# Designing a minibinder for an aegerolysin type hemolysin

The target is an aegerolysin type hemolysin from Ophiocordyceps sinensis.

Target sequence: MAYGQWIMLLITNSIETQIRVQNAQLNFGKFYRGGNKDVEIPLAEVDQVGIPWGAEEQLSSCGRSDAAAGTMGFVDLYDEDTKVCRISWSCPWGAYPNTLKIDDYDPERSQYSVQVEHGDFTSGPIGEVFVNITPNN

Starting binder sequence: MTLEELLKLLNENSFLNFQDIDKASEKIMKSFKKNKSFTKIEKEVLEKIVSFFPEFKDFYEEKIKEYQ

In silico complex, binder last:
Amino acid sequence: MAYGQWIMLLITNSIETQIRVQNAQLNFGKFYRGGNKDVEIPLAEVDQVGIPWGAEEQLSSCGRSDAAAGTMGFVDLYDEDTKVCRISWSCPWGAYPNTLKIDDYDPERSQYSVQVEHGDFTSGPIGEVFVNITPNN
Amino acid sequence: MTLEELLKLLNENSFLNFQDIDKASEKIMKSFKKNKSFTKIEKEVLEKIVSFFPEFKDFYEEKIKEYQ
Repeated sequence: MAYGQWIMLLITNSIETQIRVQNAQLNFGKFYRGGNKDVEIPLAEVDQVGIPWGAEEQLSSCGRSDAAAGTMGFVDLYDEDTKVCRISWSCPWGAYPNTLKIDDYDPERSQYSVQVEHGDFTSGPIGEVFVNITPNN
Repeated sequence: MTLEELLKLLNENSFLNFQDIDKASEKIMKSFKKNKSFTKIEKEVLEKIVSFFPEFKDFYEEKIKEYQ
């Protein structure tokens, strides 16, 4: 089965400014757009993504079709000059567990609330992960 | 990067970019799918990759079995 290691981040911006993707990196795998895992998106294009207030954007990554490692990497989310968080993931091939972490984020001190729903953190694909960013009032 | 260049970096423990390993793995396995054999350099590269990432061994064995 081609592309059995994948993640789809569905990031919803509920703050009144644009959230921008920065510093996208992959140890393994590739980014892709839409439903076509055969079409790789370069890191520079991922770093051009902006999420307007009230909008949802999809960032997706998968393993290369005949490579062993699955997908592992991160993106940073920024509100102007303020880092909201880093989203890091690992989706290995085989019977190894998946991970996703929200880094560079302290929920007790941040002006943002970052809520994460869904995702499969056993083996197989991580799948769809919903990341909701709201004001922390 | 060529497989010869990557093999040199792997032998020196000096590879700097995991994406080069990822792309080499893909290239070698796609070639195996078509040709049903590995060249000498391809085999050496895969053996070195497995030495750094033992967890990849099962993937390569499964793909070899699948593509034969």

Every structure and every change in binding described here is a computed prediction that no measurement has checked.

## Round 1: K30S + F56V

Binder Lys30 grazes target Asp66, while binder Phe56 rests against target Phe28, Ala68 and Ala69. How do serine and valine compare with the working design, the best so far, which here is the starting binder?

The pair underperforms badly in silico and is dropped. No reliable complex emerges. Valine probably leaves the hydrophobic patch underfilled, although the two swaps are not separated.

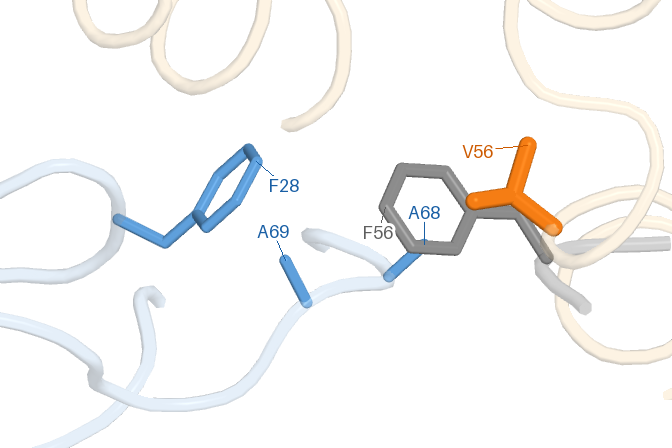
F56V beside target Phe28, Ala68 and Ala69, with the old side chain gray, the new one orange and target residues blue. Here and below, any dashes link polar atoms that lie close in one sampled model; a bond that most other predictions lack is treated as absent in the text.

## Round 2: K8N + Q19K + D22E + F52Y

Binder Gln19 and Asp22 both hydrogen-bond to the target's Gly29 backbone, and both engage target Arg64, Asp22 through a salt bridge. Lys8 and Phe52 make no lasting target contact. What follows when all four change?

The variant is predicted to bind far worse, with no dependable placement. Lysine at 19 may be repelled by target Arg64, and the longer glutamate may miss the backbone hydrogen bond.

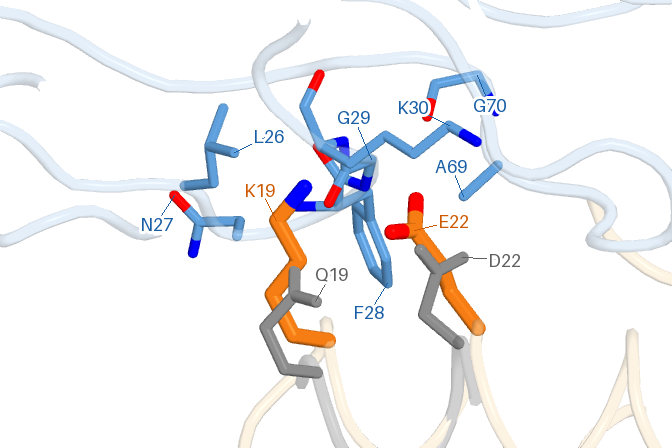
Q19K and D22E overlaid on the earlier pose, near target Asn27, Phe28 and Gly29.

## Round 3: F18D + S25E

Binder Phe18 lies on target Asn27 and Phe28, and binder Ser25 touches target Ala67. What do two acidic side chains do here?

They are predicted to be severely damaging, and the binding geometry becomes uncertain. Either losing the ring or pressing a charge against the target's alanine could be responsible.

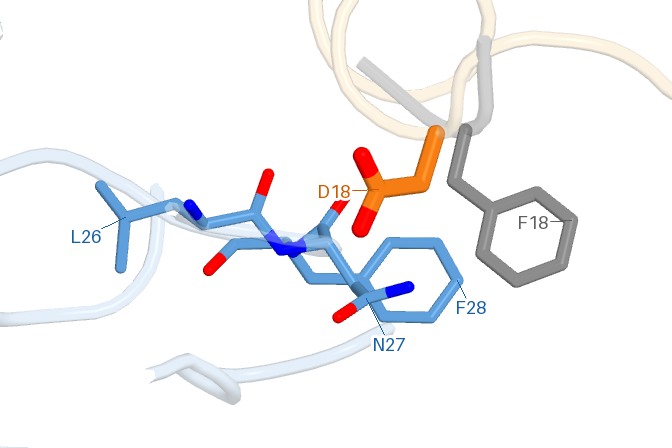
F18D overlaid on the earlier pose, near target Leu26, Asn27 and Phe28.

## Round 4: D22Y + S25R + M29R + E62L

Binder Asp22 pairs with target Arg64, Ser25 meets target Ala67, Met29 leans on target Asp66, and Glu62 on target Trp93. How do a tyrosine, two arginines and a leucine fare?

This set falls far behind in silico and yields no trustworthy pose. It removes a salt bridge and adds bulk along the binder's second helix, either of which might prevent a close fit.

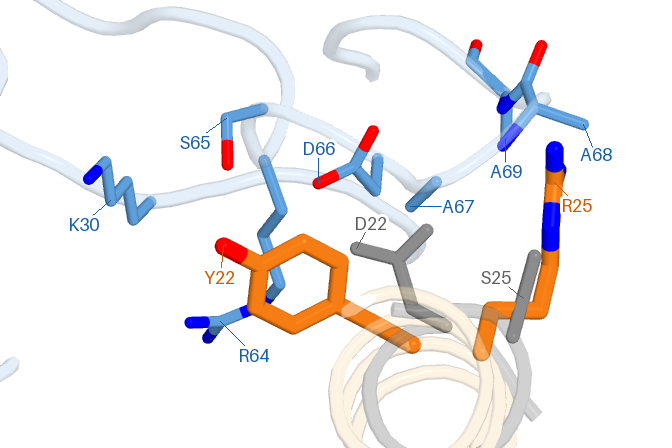
D22Y and S25R overlaid on the earlier pose, near the target loop from Arg64 to Ala69.

## Round 5: D22E + E26R + M29I + K63E

Binder Asp22 and Glu26 contact target Arg64, Glu26 and Met29 contact target Asp66, and Lys63 brushes target Ser65 and Asp66. What is the effect of these swaps, which include two charge reversals?

Predicted binding is much worse, and no convincing complex forms. Arginine would face target Arg64 and the glutamate at 63 would approach target Asp66, so repulsion is plausible. The starting binder remains the working design.

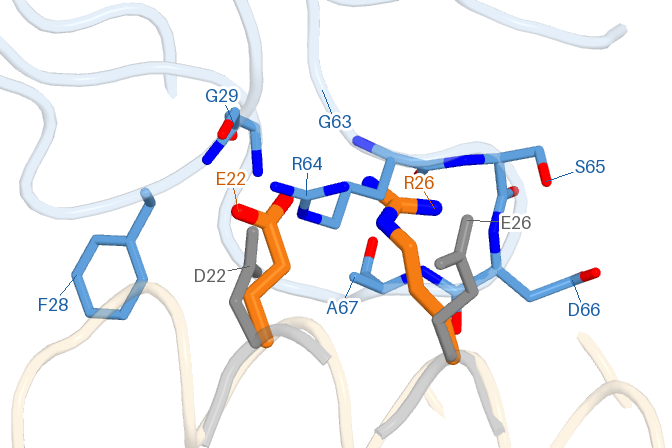
D22E and E26R overlaid on the earlier pose, near target Gly29, Arg64 and Asp66.

## Round 6: F18D

Binder Phe18 covers target Asn27 and Phe28. What does aspartate do there on its own?

It is predicted to be tolerated, scarcely changing the result, and is not adopted. Asp18 still touches both residues and adds a hydrogen bond to target Asn27, perhaps offsetting contacts lost elsewhere with target Asp66, Trp93 and Tyr96. This points to S25E, alone or in combination, as the trouble in round 3.

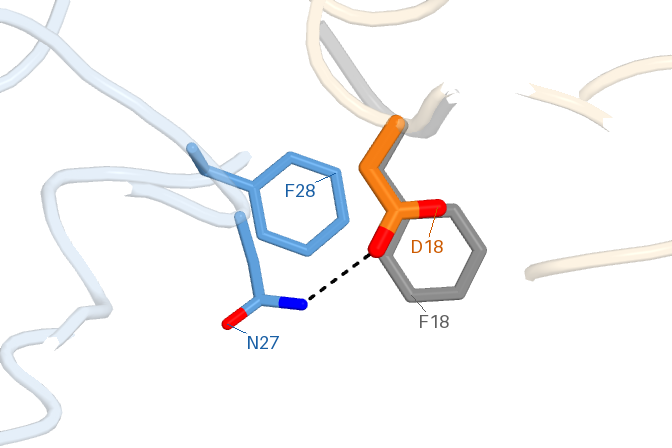
F18D beside target Asn27 and Phe28.

## Round 7: F18M + D22N + K30G + E62I

Binder Phe18 and Asp22 share target Phe28, and Asp22 also pairs with target Arg64. Lys30 skims target Asp66, and Glu62 touches target Trp93. Where do these four swaps lead?

The variant underperforms heavily in silico, without a credible pose. Asparagine cannot form the salt bridge, and glycine tends to weaken a helix, but neither explanation is tested alone.

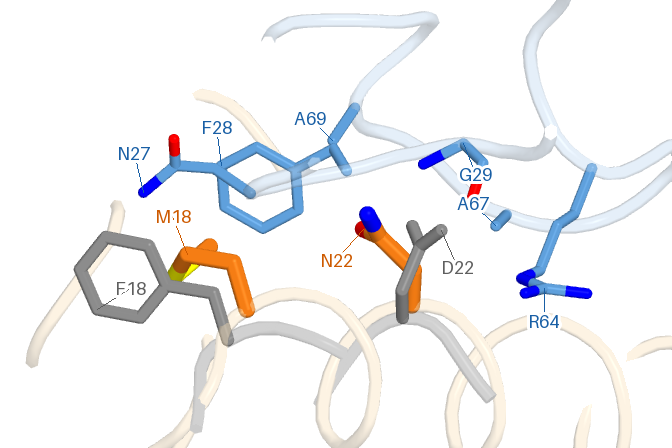
D22N and F18M overlaid on the earlier pose, near target Asn27, Phe28, Gly29 and Arg64.

## Round 8: F18Y + F59W

Binder Phe18 sits on target Asn27 and Phe28, while Phe59 nestles among target Asp66, Ala67, Ala68 and Trp93. How do larger aromatics perform?

The pair outperforms the working design in silico and replaces it. Both rings keep the same partners, and binder Gln19 gains contact with target Leu26. Broader packing may help, though neither swap can be credited separately.

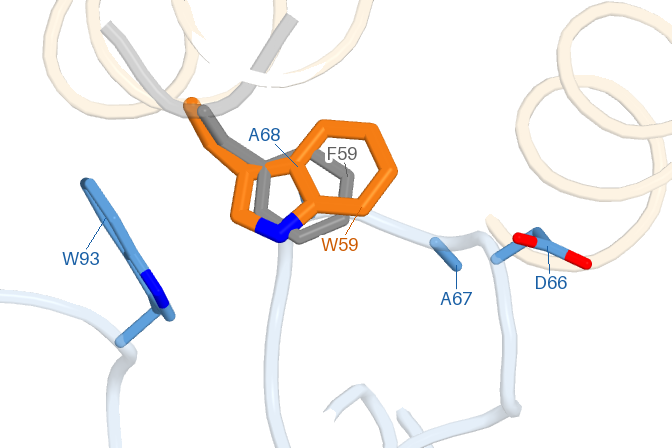
F59W among target Asp66, Ala67, Ala68 and Trp93.

## Round 9: K23F + E26R + F56V + Y60L

Binder Lys23 lies against the similarly charged target Arg64. Glu26 touches target Arg64 and Asp66 and now hydrogen-bonds to target Ser65. Phe56 and Tyr60 share target Ala68. What happens when all four are replaced?

The combination is predicted to be highly damaging, leaving the pose unresolved. Any relief from removing Lys23 may be outweighed by putting arginine beside target Arg64 and removing two rings from the binder's fourth helix.

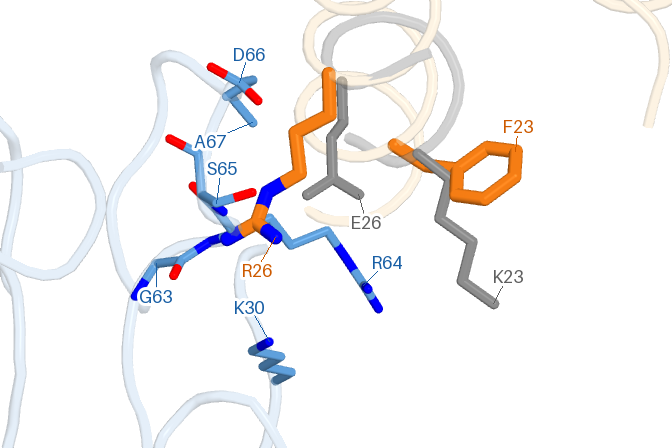
E26R and K23F overlaid on the earlier pose, near target Arg64, Ser65 and Asp66.

## Round 10: E26D

Binder Glu26 reaches target Arg64, Ser65 and Asp66. What comes of shortening it by one carbon?

The swap is predicted to be advantageous and joins the working design. Asp26 gives up the hydrogen bonds to target Ser65 but makes one to the target's Asp66 backbone, despite the nearby negative charge. Binder Lys30 gains a hydrogen bond to target Ser65 and a salt bridge to target Asp66. The shorter acid may let the helix settle more snugly against this loop.

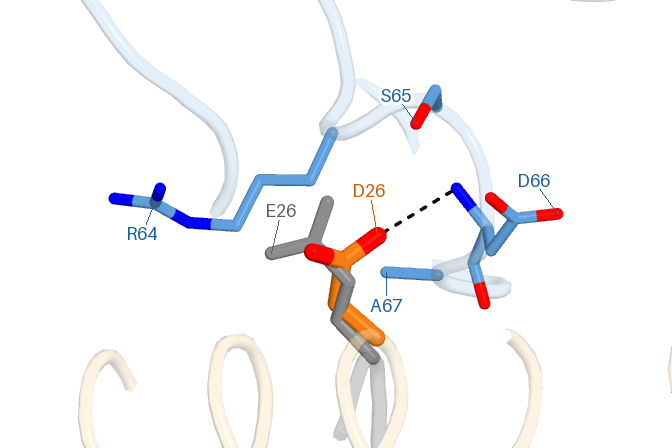
E26D beside target Arg64, Ser65, Asp66 and Ala67.

## Round 11: Y18F + Q19Y + D22N + E62H

Binder Tyr18 rests on target Asn27 and Phe28, Gln19 and Asp22 link to the target's Gly29 backbone and Arg64, and Glu62 meets target Trp93. How does this set compare?

It is predicted to bind much worse and finds no reliable orientation. Phe18 is compatible with the starting complex, so disruption of the polar network at 19 and 22 seems a likelier cause.

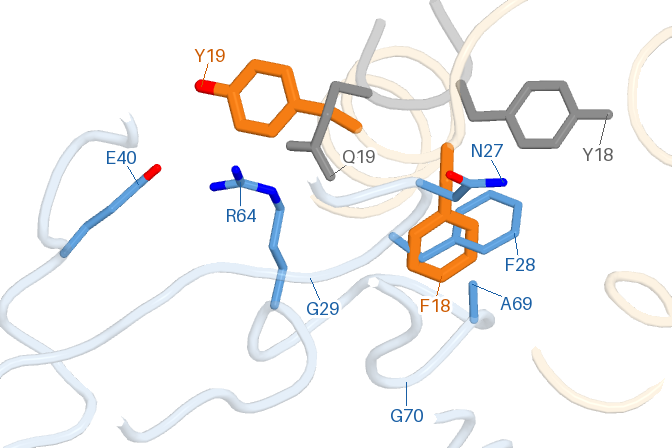
Q19Y and Y18F overlaid on the earlier pose, near target Asn27, Phe28, Gly29 and Arg64.

## Round 12: N17S + D26E

Binder Asn17 sits in a loop with no persistent target contact, and Asp26 hydrogen-bonds to the target's Asp66 backbone. What do serine and a return to glutamate bring?

Together they underperform sharply in silico, and the pose is no longer dependable. Undoing round 10 should cost something, but earlier designs dock with Glu26. Asn17 may help shape the binder's loop, though the contacts do not explain so large a drop.

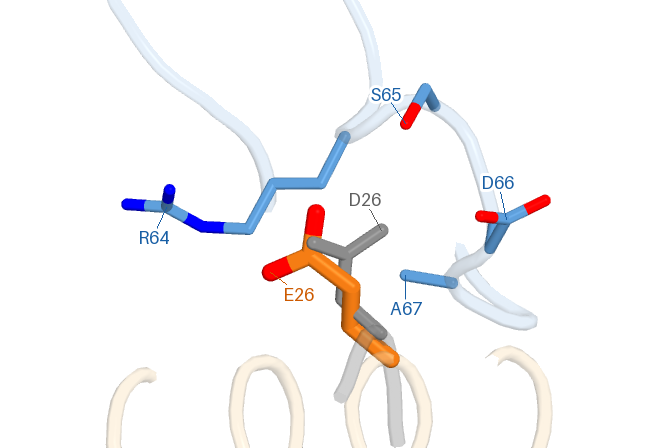
D26E beside target Arg64, Ser65, Asp66 and Ala67.

## Round 13: F56W

Binder Phe56 covers target Phe28, Ala68 and Ala69. How does tryptophan fare in its place?

Predicted binding is essentially unchanged, so Phe56 stays. Trp56 touches the same three residues, while binder Tyr60 loses contact with target Ala68. The patch appears to accept either ring.

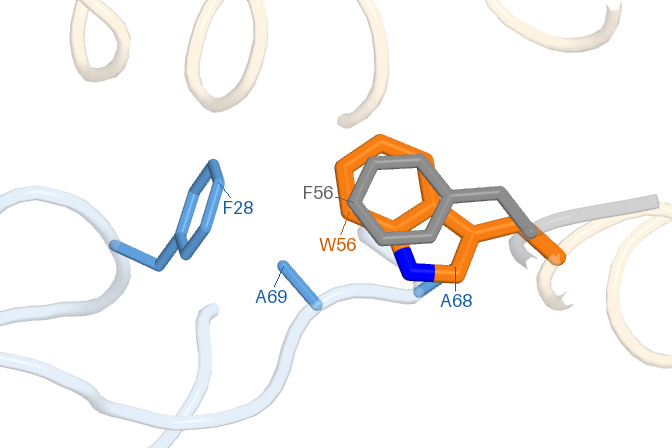
F56W against target Phe28, Ala68 and Ala69.

## Round 14: D26K

Binder Asp26 lies against target Arg64 and Asp66, one positive and one negative. What does reversing its charge do?

Lysine is predicted to be very damaging, with no well-defined complex. Repulsion from target Arg64 and loss of the backbone hydrogen bond probably outweigh any attraction to target Asp66. That fits the poor results of both sets containing E26R.

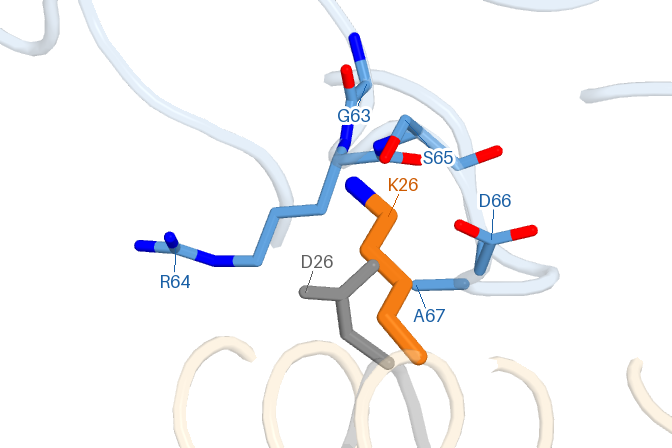
D26K overlaid on the earlier pose, near target Arg64, Ser65 and Asp66.

## Round 15: W59F

Binder Trp59 contacts target Asp66, Ala67, Ala68 and Trp93. What happens when phenylalanine returns?

The swap is predicted to be tolerated, with no clear gain, and is not kept. Phe59 reaches the same four partners. This hints that Tyr18 matters more to the gain in round 8, although position 26 has changed in between.

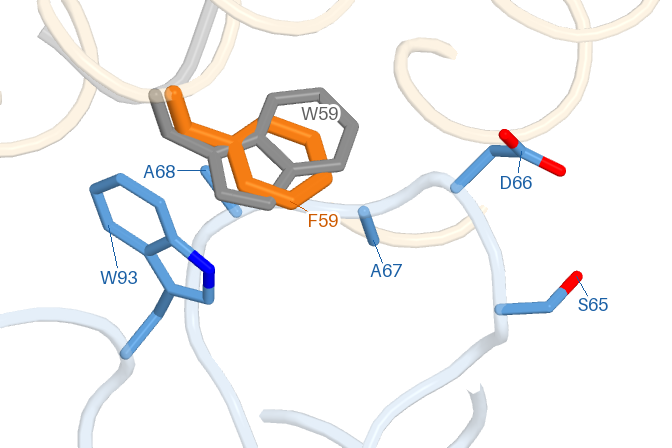
W59F among target Asp66, Ala67, Ala68 and Trp93.

## Round 16: M29I + F56W + W59F + E62K

Binder Met29 touches target Asp66, Phe56 and Trp59 flank target Ala68, and Glu62 rests on target Trp93. What is the result of changing them together?

The variant is predicted to bind better, and all four swaps carry forward. Ile29, Trp56 and Phe59 retain their predecessors' partners, while Lys62 makes no lasting target contact. Binder Lys63 gains a hydrogen bond to the target's Ser65 backbone and a salt bridge to target Asp66, as binder Lys33 loses its own bridge there. Each aromatic swap is neutral alone, so the benefit may come from M29I, E62K or the combination.

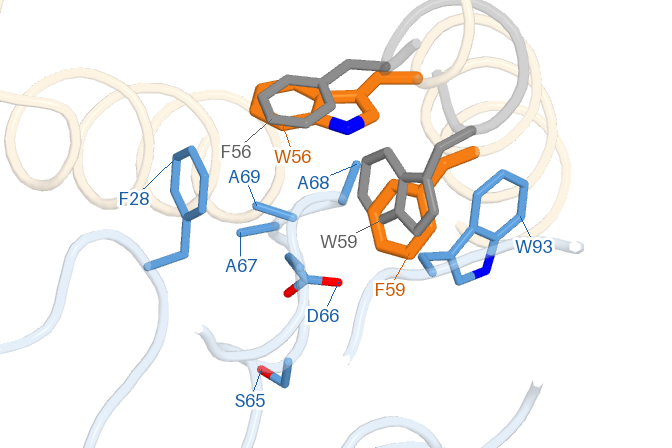
W59F and F56W near target Phe28, Ala68, Ala69 and Trp93.

## Round 17: F59Y

Binder Phe59 sits among target Asp66, Ala67, Ala68 and Trp93. What does an added hydroxyl do?

The variant performs about equally in silico, and Phe59 is retained. Tyr59 adds a hydrogen bond to the target's Ala67 backbone, but binder Lys63 loses its bond to the target's Ser65 backbone. The two effects may cancel.

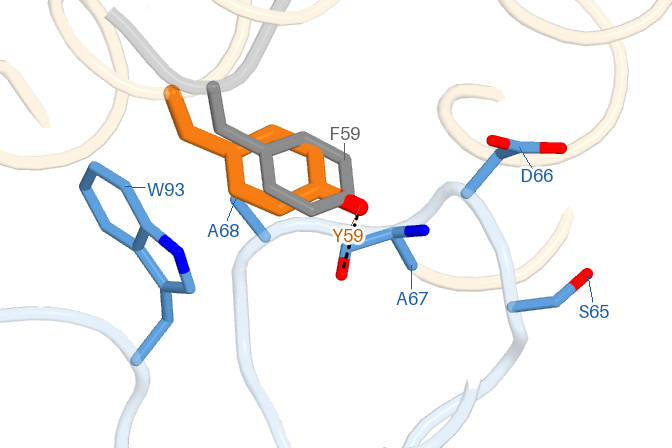
F59Y beside target Ser65, Asp66, Ala67, Ala68 and Trp93.

## Round 18: I29F

Binder Ile29 leans on target Asp66. How does an aromatic ring suit this spot?

It underperforms by a wide margin in silico and is discarded. Phe29 still touches target Asp66, but binder Asp26 and Lys30 no longer pack against it, and binder Tyr60 leaves target Ala68. Despite new contacts from binder Asp22 and Ser25, the rigid ring seems to displace neighbors that methionine and isoleucine accommodate.

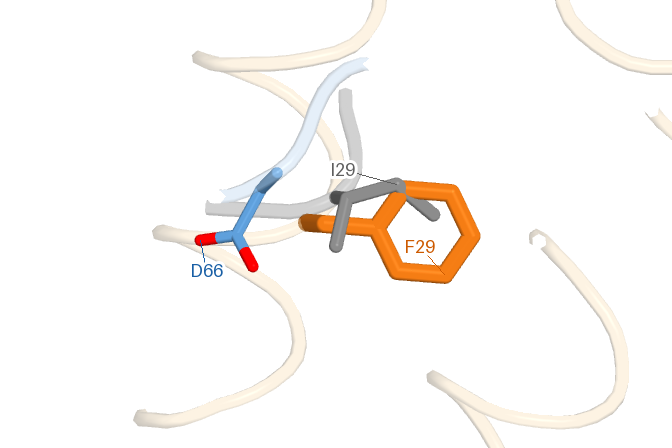
I29F beside target Asp66.

## Round 19: D22Y

Binder Asp22 touches target Phe28, hydrogen-bonds to the target's Gly29 backbone and forms a salt bridge with target Arg64. What does tyrosine do here alone?

It is predicted to bind far worse, without a reliable pose. A bulky neutral ring presumably cannot replace these polar links. Every set containing Glu22 or Asn22 also does badly, suggesting that both length and charge matter, although neither is tried alone.

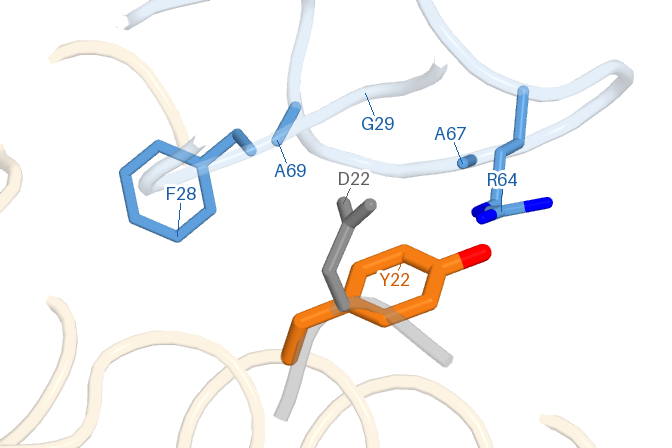
D22Y overlaid on the earlier pose, near target Phe28, Gly29 and Arg64.

## What the target wants from a binder

The best design comes from round 16 and differs from the start by F18Y + E26D + M29I + F56W + E62K. It is predicted to bind far better than the starting binder, with a confidently modelled interface.

Final binder sequence: MTLEELLKLLNENSFLNYQDIDKASDKIIKSFKKNKSFTKIEKEVLEKIVSFFPEWKDFYEKKIKEYQ

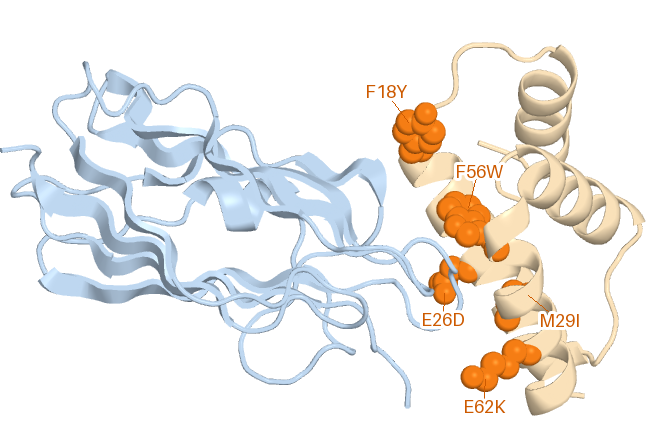
The final complex, with the target pale blue, the binder pale orange and side chains that differ from the start as orange spheres.

On the binder's second helix, the predictions favor Gln19 and Asp22 for gripping target Asn27, Gly29 and Arg64, although Gln19 is never changed alone. They also favor the short acid Asp26 and a nonaromatic hydrophobic residue at 29 against target Asp66. Binder Lys30 and Lys63 supply complementary charge to that aspartate. Position 18 is more forgiving, with tyrosine in the best design.

On the fourth helix, the predictions favor aromatics. Phenylalanine or tryptophan at 56 covers target Phe28, Ala68 and Ala69, and phenylalanine, tyrosine or tryptophan at 59 fits beside target Trp93.

The clearest things to avoid, each predicted to be damaging alone, are tyrosine at 22, lysine at 26 and phenylalanine at 29. Large charged residues at 25, valine at 56 and serine at 17 also look risky, though that evidence comes only from combined swaps.